Engineer: The target is a bacterial four helix bundle protein, and the site mixes exposed hydrophobic side chains with charges of both signs. A binder has to cover the greasy part while giving the charged groups suitable neighbours.

The target sequence is: MGKSILRDKSYLFAIRIVKLSQFLQTDKKEFVLSKQVLRSGTAIGALVKEAEYAQSNADFIHKLHIALKEANETEYWLSILFDTDYIEKLLSESLIADCKELIALLISSIKTLKLKTKN

The starting minibinder, 72 residues long, is: VELKTRRQLRKLRREDTIEYFKQVLRAGPSLRDGLEIVLNQALDMGPSAPAYLRAVSQAYEEVEEEKRRRGQ

Predicted complex (target, then binder):
């Protein structure tokens, strides 16, 4: 069990997304997009956690690719929420910045693992 | 900076809430890290969240102006 920036940041991001979804549902009475962003935004950390117990390097890479797909979808939902005035600029920019950081970390991790698998 | 609980935040007047958020924004290694903290706290305030989000926005603008004047 070692330190993982990806694990830690994806978990903290999931917490932010849960709080966002709760705000959208209770304050904005938005029940469709809020559930979409909740599912995709929390799936990132769940998949990163699953990858820690992968049966092979190929399985590990596969799970991270799925997490990357969820991160890209989450960025899309956050952009829609801002463009439709459900969330304000400062909140959307902060969440999207975290989401883009996760995307970059996932891409870097996948690249590193693919190089190790060739060796 | 020591983070306040939800209960402690509810006891603050608006101007003290703004000052608290400014202190958190100033203390972190970056404005981005501070924003993550205070936006999370604001969202966690239930029906009052919109008022706290506005307080975060005001605190952010004031800290940004302070940093611009200092060339930071």
């Amino acid at each position: 069990m070692g330190k993982s920036i990806l694990r830690d940041k994806s978990y903290l991001f999931a917490i932010r997304i849960v709080k966002l979804s709760q705000f959208l549902q209770t304050d904005k009475k938005e029940f469709v997009l809020s559930k979409q962003v909740l599912r995709s935004g929390t799936a990132i950390g769940a998949l990163v956690k699953e990858a820690e117990y992968a049966q092979s390097n190929a399985d590990f890479i596969h799970k991270l690719h799925i997490a990357l797909k969820e991160a890209n979808e989450t960025e899309y939902w956050l952009s829609i929420l801002f463009d439709t005035d459900y969330i304000e600029k400062l909140l959307s920019e902060s969440l999207i910045a975290d989401c883009k950081e996760l995307i970059a970390l996932l891409i870097s991790s996948i690249k590193t693992l693919k190089l190790k698998t060739k060796n | 900076v020591e983070l306040k609980t939800r209960r402690q935040l509810r006891k603050l007047r608006r101007e003290d809430t703004i000052e608290y958020f400014k202190q958190v924004l100033r203390a972190g290694p970056s404005l981005r890290d501070g924003l993550e903290i205070v936006l999370n706290q604001a969202l966690d305030m239930g029906p009052s969240a919109p008022a706290y989000l506005r307080a975060v926005s005001q605190a952010y603008e004031e800290v940004e102006e302070e940093k611009r004047r200092r060339g930071q």

How do they meet?

Analyst: All structures and binding effects here come from computed models, not measurements. The binder uses its third and fourth helices. Its Leu35, Leu39, Leu43, Ala49, Pro50, Leu53 and Tyr60 cover the target's Phe23, Leu90 and Leu91, while its Arg32 forms salt bridges with target Asp98 and Glu101.

Engineer: Binder Glu36, in the third helix, lies against target Arg16 and near the like charge of Asp98. What does Glu36Val do?

Analyst: Predicted affinity falls sharply, and the model finds no reliable placement for the binder. A short, branched hydrocarbon probably suits this charged spot poorly. The starting design stays.

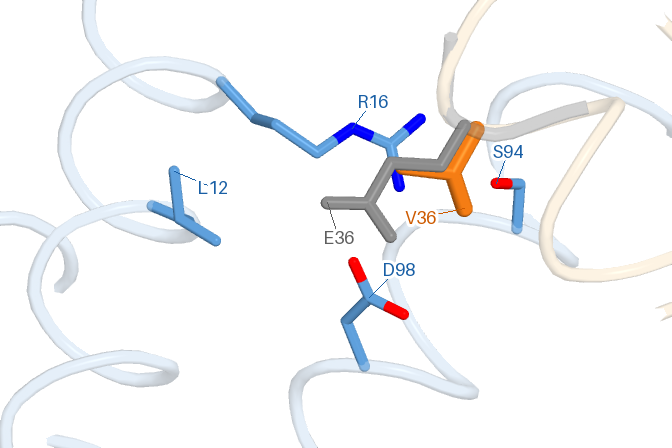
Glu36Val is overlaid on the earlier pose, with the old side chain gray, the new one orange, and target Leu12, Arg16, Ser94 and Asp98 blue. These views use one predicted model apiece and draw its polar contacts as dashes; only those that persist from model to model count as bonds in the text.

Engineer: In the fourth helix, Leu53 touches target Phe23 and Tyr60 touches target Leu90. What about Leu53Tyr+Tyr60Trp?

Analyst: That mutant is expected to hurt badly, and it yields no trustworthy complex. The larger rings may crowd the hydrophobic patch, though neither swap can be blamed alone.

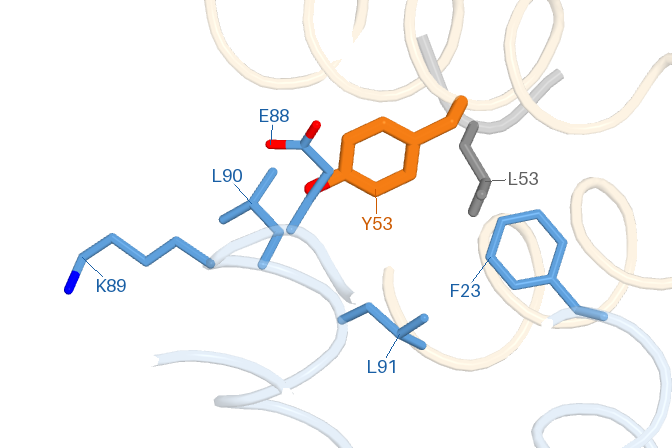
Leu53Tyr is shown with target Phe23, Glu88, Leu90 and Leu91.

Engineer: And Arg70Ser, near the end of that helix, where the arginine has no lasting target contact?

Analyst: Predicted binding is about the same. Serine makes no lasting contact either, and the swap is not kept.

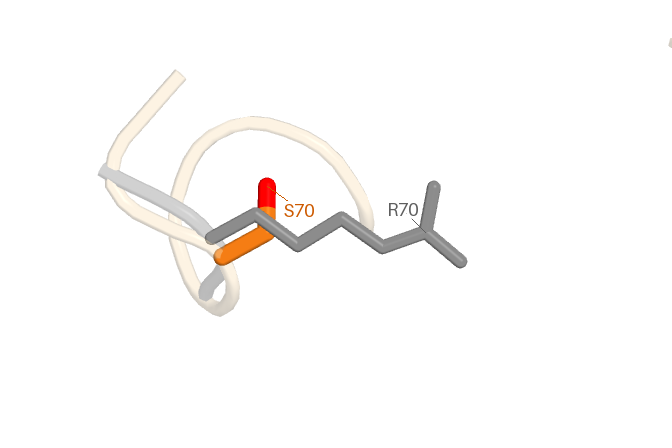
Arg70Ser is shown with no target residue nearby.

Engineer: Asn40, in the third helix, rests against target Arg16 and hydrogen-bonds to it. How does Asn40Trp fare?

Analyst: By the model it is far less likely to bind, with no dependable pose. A bulky indole probably cannot reproduce the small amide's polar fit.

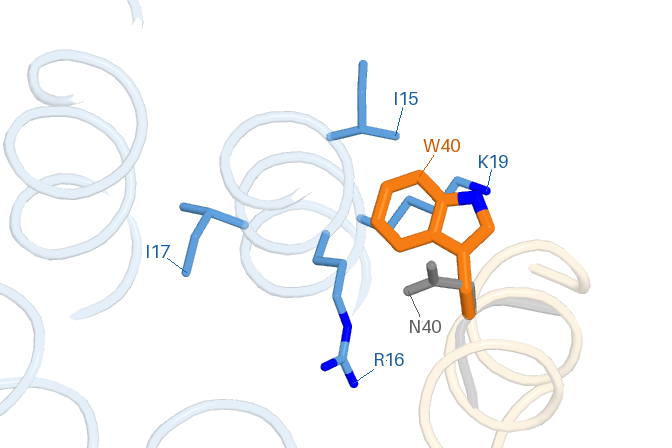
Asn40Trp is overlaid on the earlier pose beside target Ile15, Arg16, Ile17 and Lys19.

Engineer: Back to Glu36, between target Arg16 and Asp98. What happens with Glu36Arg?

Analyst: Predicted affinity rises greatly. Arg36 forms a salt bridge with Asp98 and still lies against Arg16. Turning repulsion from Asp98 into attraction seems to outweigh having two arginines close together. This becomes the best design so far.

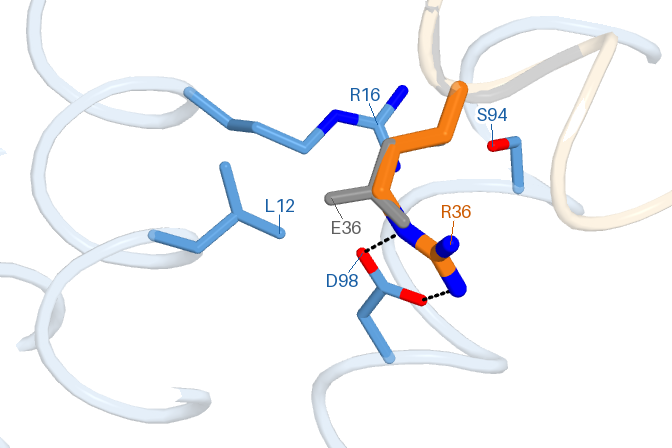
Glu36Arg is shown with target Leu12, Arg16, Ser94 and Asp98.

Engineer: From there, what if Arg36Gln replaces that salt-bridging arginine with a neutral amide?

Analyst: It is expected to hurt. Gln36 touches both target residues and hydrogen-bonds to Asp98, but that is probably worth less than a charge pair. Arg36 stays.

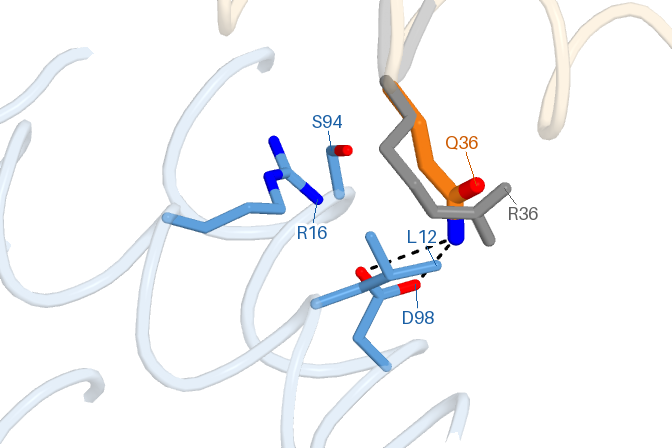
Arg36Gln is shown with target Leu12, Arg16, Ser94 and Asp98.

Engineer: In this design, Asp44 on the third helix touches target Lys19 and forms a salt bridge with it. What does Asp44Tyr give?

Analyst: A large drop in predicted affinity, with no convincing bound arrangement. Tyrosine removes the negative charge and adds bulk, and either could be responsible.

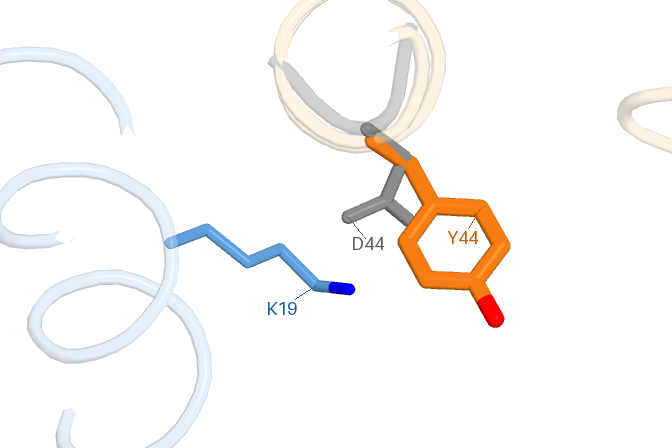
Asp44Tyr is overlaid on the earlier pose beside target Lys19.

Engineer: Arg13Gln+Asp44Ser puts a small residue in place of that same partner of Lys19, and changes a loop arginine with no steady target contact. The result?

Analyst: The model rates it much less likely to bind and cannot place it reliably. Losing the salt bridge would explain both mutants at position 44, although the loop swap may contribute here.

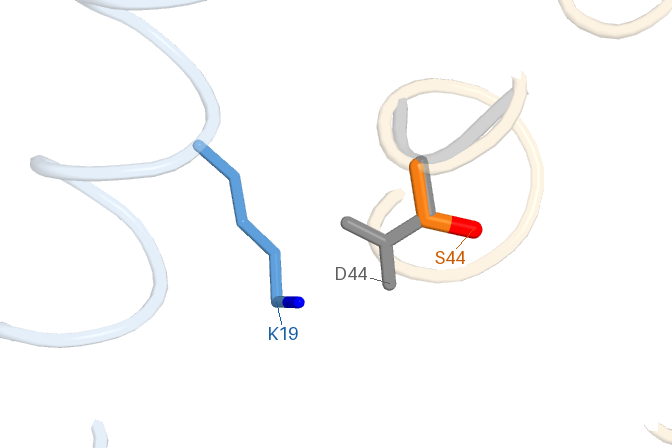
Asp44Ser is overlaid on the earlier pose beside target Lys19.

Engineer: On the fourth helix, Ala49 sits against target Phe23, while Ser57 only grazes target Glu88 and Leu90. What about Ala49Tyr+Ser57His?

Analyst: Predicted affinity falls steeply. Tyr49 touches Phe23 and hydrogen-bonds to Glu88, and His57 and binder Leu39 now meet Leu90. However, binder Pro50 loses target Phe23 and Asp27, and binder Leu53 trades Phe23 for Glu88. The pair seems to shift the helix, gaining contacts at the expense of the packing around Phe23.

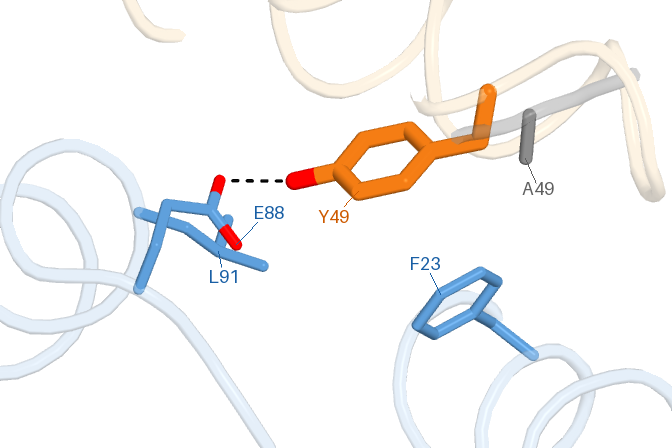
Ala49Tyr is shown with target Phe23, Glu88 and Leu91.

Engineer: Arg36 pairs with target Asp98, and Asn40 hydrogen-bonds to target Arg16 while touching Lys19. How does Arg36Ser+Asn40Glu compare?

Analyst: It is expected to hurt severely, and no credible pose emerges. An acid near two basic residues looks reasonable, but the mutant gives up both the bridging arginine and the amide, which may cost more. Their shares cannot be separated.

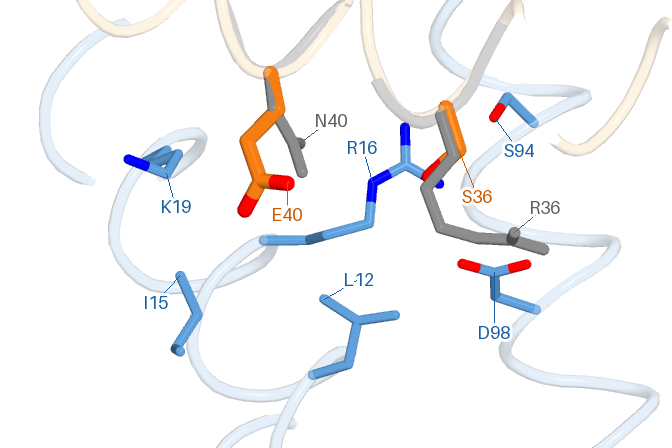
Arg36Ser+Asn40Glu is overlaid on the earlier pose near target Arg16, Lys19, Ser94 and Asp98.

Engineer: Pro47, in the loop between the two contacting helices, just brushes target Asp27. Does Pro47Val matter?

Analyst: Predicted affinity hardly moves. Valine has no stable contact, which suggests the light touch adds little. Proline stays.

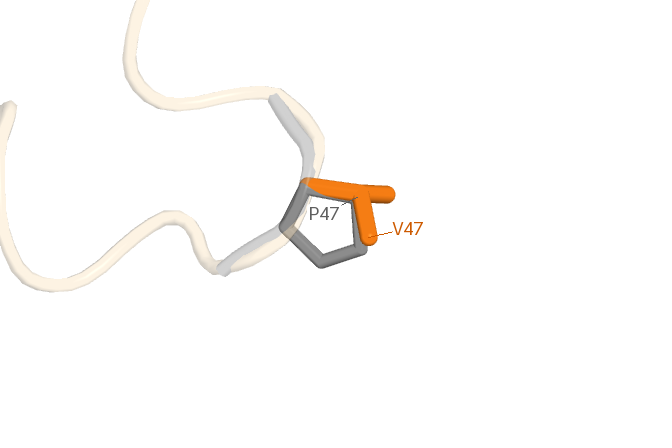
Pro47Val is shown with no target residue close enough to draw.

Engineer: Take Arg13Ser+Ser57Glu. The loop arginine has no steady partner on the target, and Ser57 skims target Glu88 and Leu90.

Analyst: That pair is expected to help, and it becomes the best design so far. Ser13 makes no steady contact, and Glu57 sits near the like charge of Glu88. The contacts do not explain the gain, and neither swap can take the credit alone.

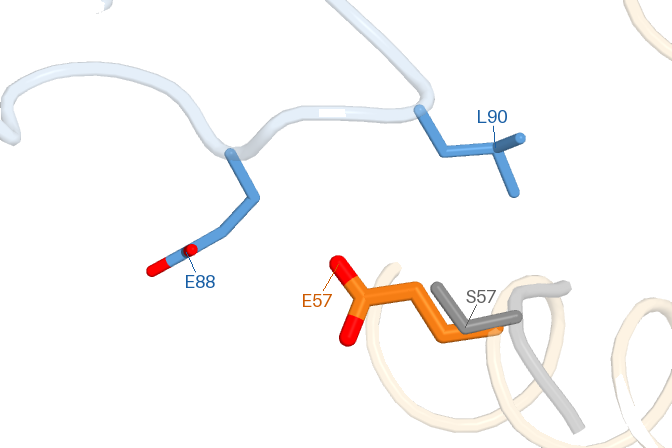
Ser57Glu is shown with target Glu88 and Leu90.

Engineer: On that design, Asp44Glu+Glu57Trp lengthens the acid paired with target Lys19 and replaces the one near target Glu88. What follows?

Analyst: Binding becomes far less likely by the model, with no settled pose. The salt bridge may need aspartate's shorter reach, or tryptophan may be too large at 57, or both.

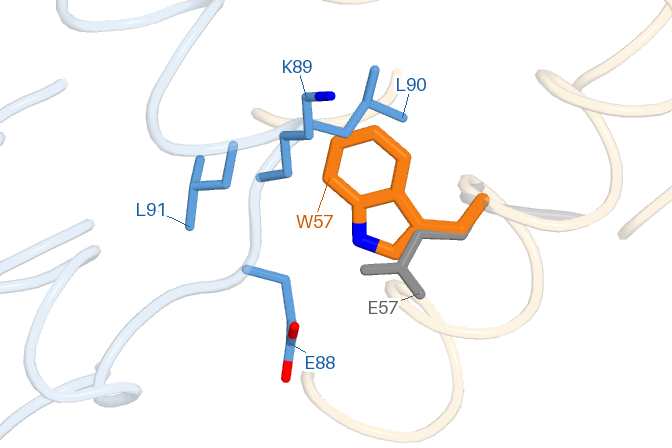
Glu57Trp is overlaid on the earlier pose near target Glu88, Lys89, Leu90 and Leu91.

Engineer: What of Glu15Ala, in the second helix, where the glutamate has no regular target contact?

Analyst: It is expected to be neutral. Alanine does not engage the target either, and it is not carried forward.

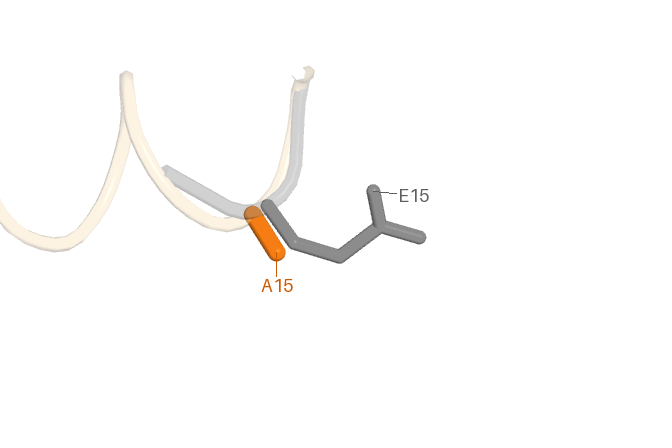
Glu15Ala is shown with no target residue nearby.

Engineer: And Gly28Ala, at a loop glycine that also lacks a steady contact?

Analyst: Predicted affinity stays level. The added methyl finds no partner on the target, and the loop seems to tolerate it. Glycine is retained.

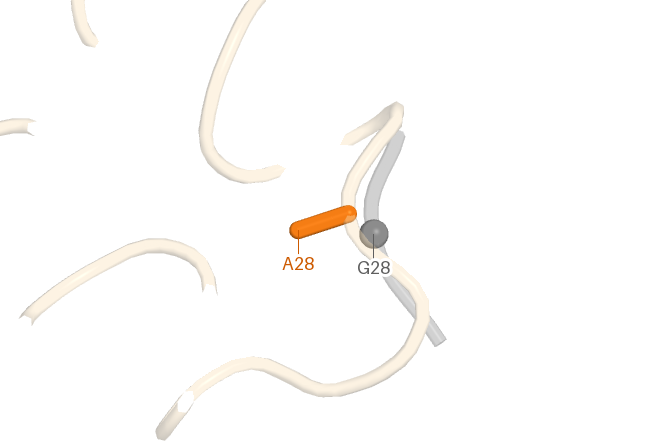
Gly28Ala is shown with no target residue within drawing range.

Engineer: Leu53 leans on target Phe23, and Glu57 is near target Glu88. How does Leu53Met+Glu57Ile do?

Analyst: Predicted affinity drops a long way, and the binder's placement becomes uncertain. Flexible methionine may fit Phe23 less well, or branched isoleucine may suit this polar edge poorly. Removing a like charge is not enough to offset whatever is lost.

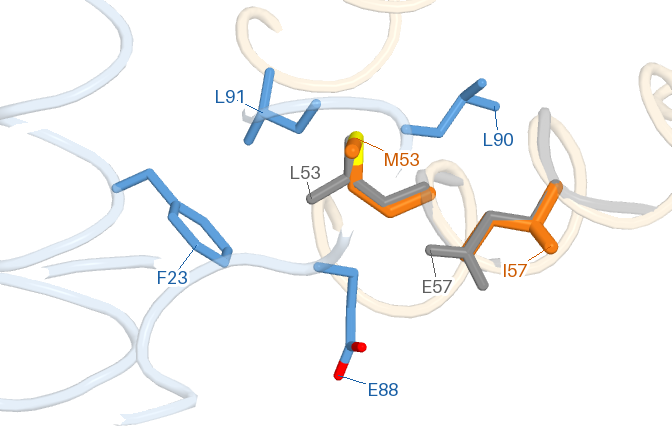
Leu53Met+Glu57Ile is overlaid on the earlier pose near target Phe23, Glu88, Leu90 and Leu91.

Engineer: Thr17, in the second helix, has no persistent target contact. What does Thr17Ala change?

Analyst: The mutant is about as likely to bind, by the model. Alanine also stays out of the interface, and the swap is dropped.

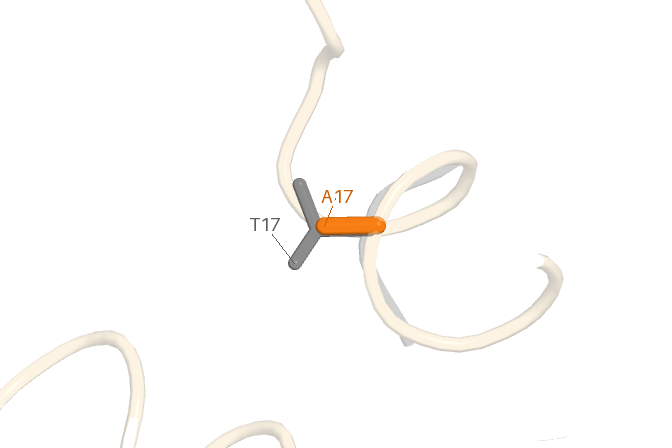
Thr17Ala is shown with no target residue nearby.

Engineer: Leu39, in the third helix, rests on target Leu91. What happens with Leu39Gln?

Analyst: Predicted affinity is essentially unchanged. Gln39 still touches Leu91 and hydrogen-bonds to target Arg16, Ser94 and the backbone of Leu90, but binder Asn40 loses its hold on Arg16. The gains and losses probably cancel, especially as an amide must shed water to make those bonds. Leucine stays.

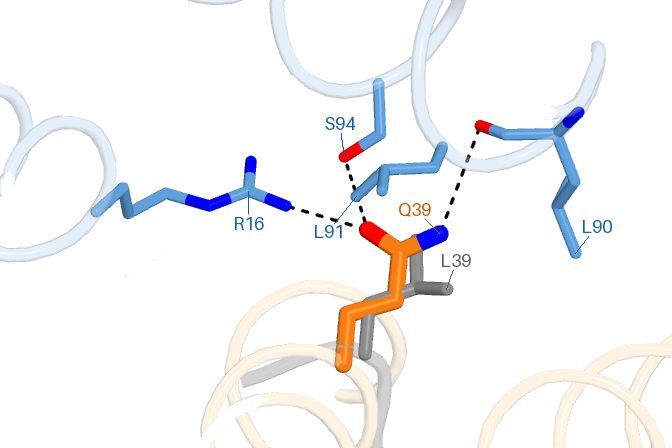
Leu39Gln is shown with target Arg16, Leu90, Leu91 and Ser94.

Engineer: Which design is best overall?

Analyst: The one carrying Arg13Ser+Glu36Arg+Ser57Glu. Its predicted affinity is far above the starting design's, and its interface is modelled with confidence.

Its sequence is: VELKTRRQLRKLSREDTIEYFKQVLRAGPSLRDGLRIVLNQALDMGPSAPAYLRAVEQAYEEVEEEKRRRGQ

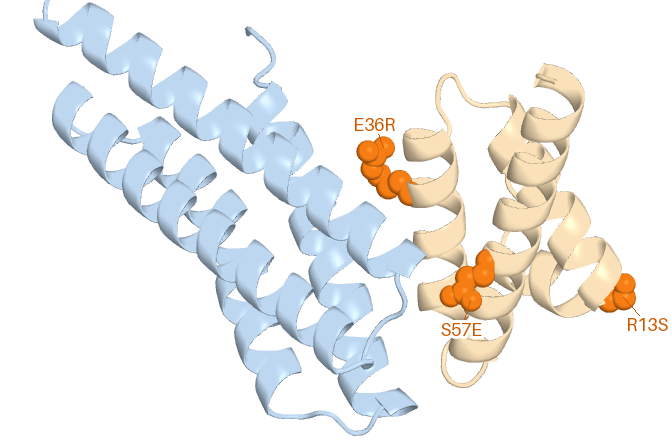
The final complex is shown with the target pale blue, the binder pale orange, and side chains that differ from the start as orange spheres.

Engineer: So what does this target want from a binder?

Analyst: The predictions favor matched polar partners along the third helix. The clearest case is arginine at 36, opposite target Asp98, where it outperforms glutamine, glutamate and valine. They also favor keeping Asn40 against target Arg16 and Asp44 against target Lys19. Arg32 pairs with target Asp98 and Glu101, though no mutant tests it.

For the hydrophobic patch, they favor the existing fit: binder Leu43, Ala49, Pro50 and Leu53 around target Phe23, Leu39 and Leu43 on target Leu91, and Leu35 and Tyr60 on target Leu90. Position 39 also accepts glutamine. Ser13 and Glu57 are favored as a pair, for unclear reasons, while single swaps away from the interface change little.

They argue against adding bulky rings at the interface. Predicted affinity falls sharply with one at 40 or 44, and in every paired swap that introduces one at 49, 53, 57 or 60. Extra hydrogen bonds are not expected to help when they displace contacts the binder already makes.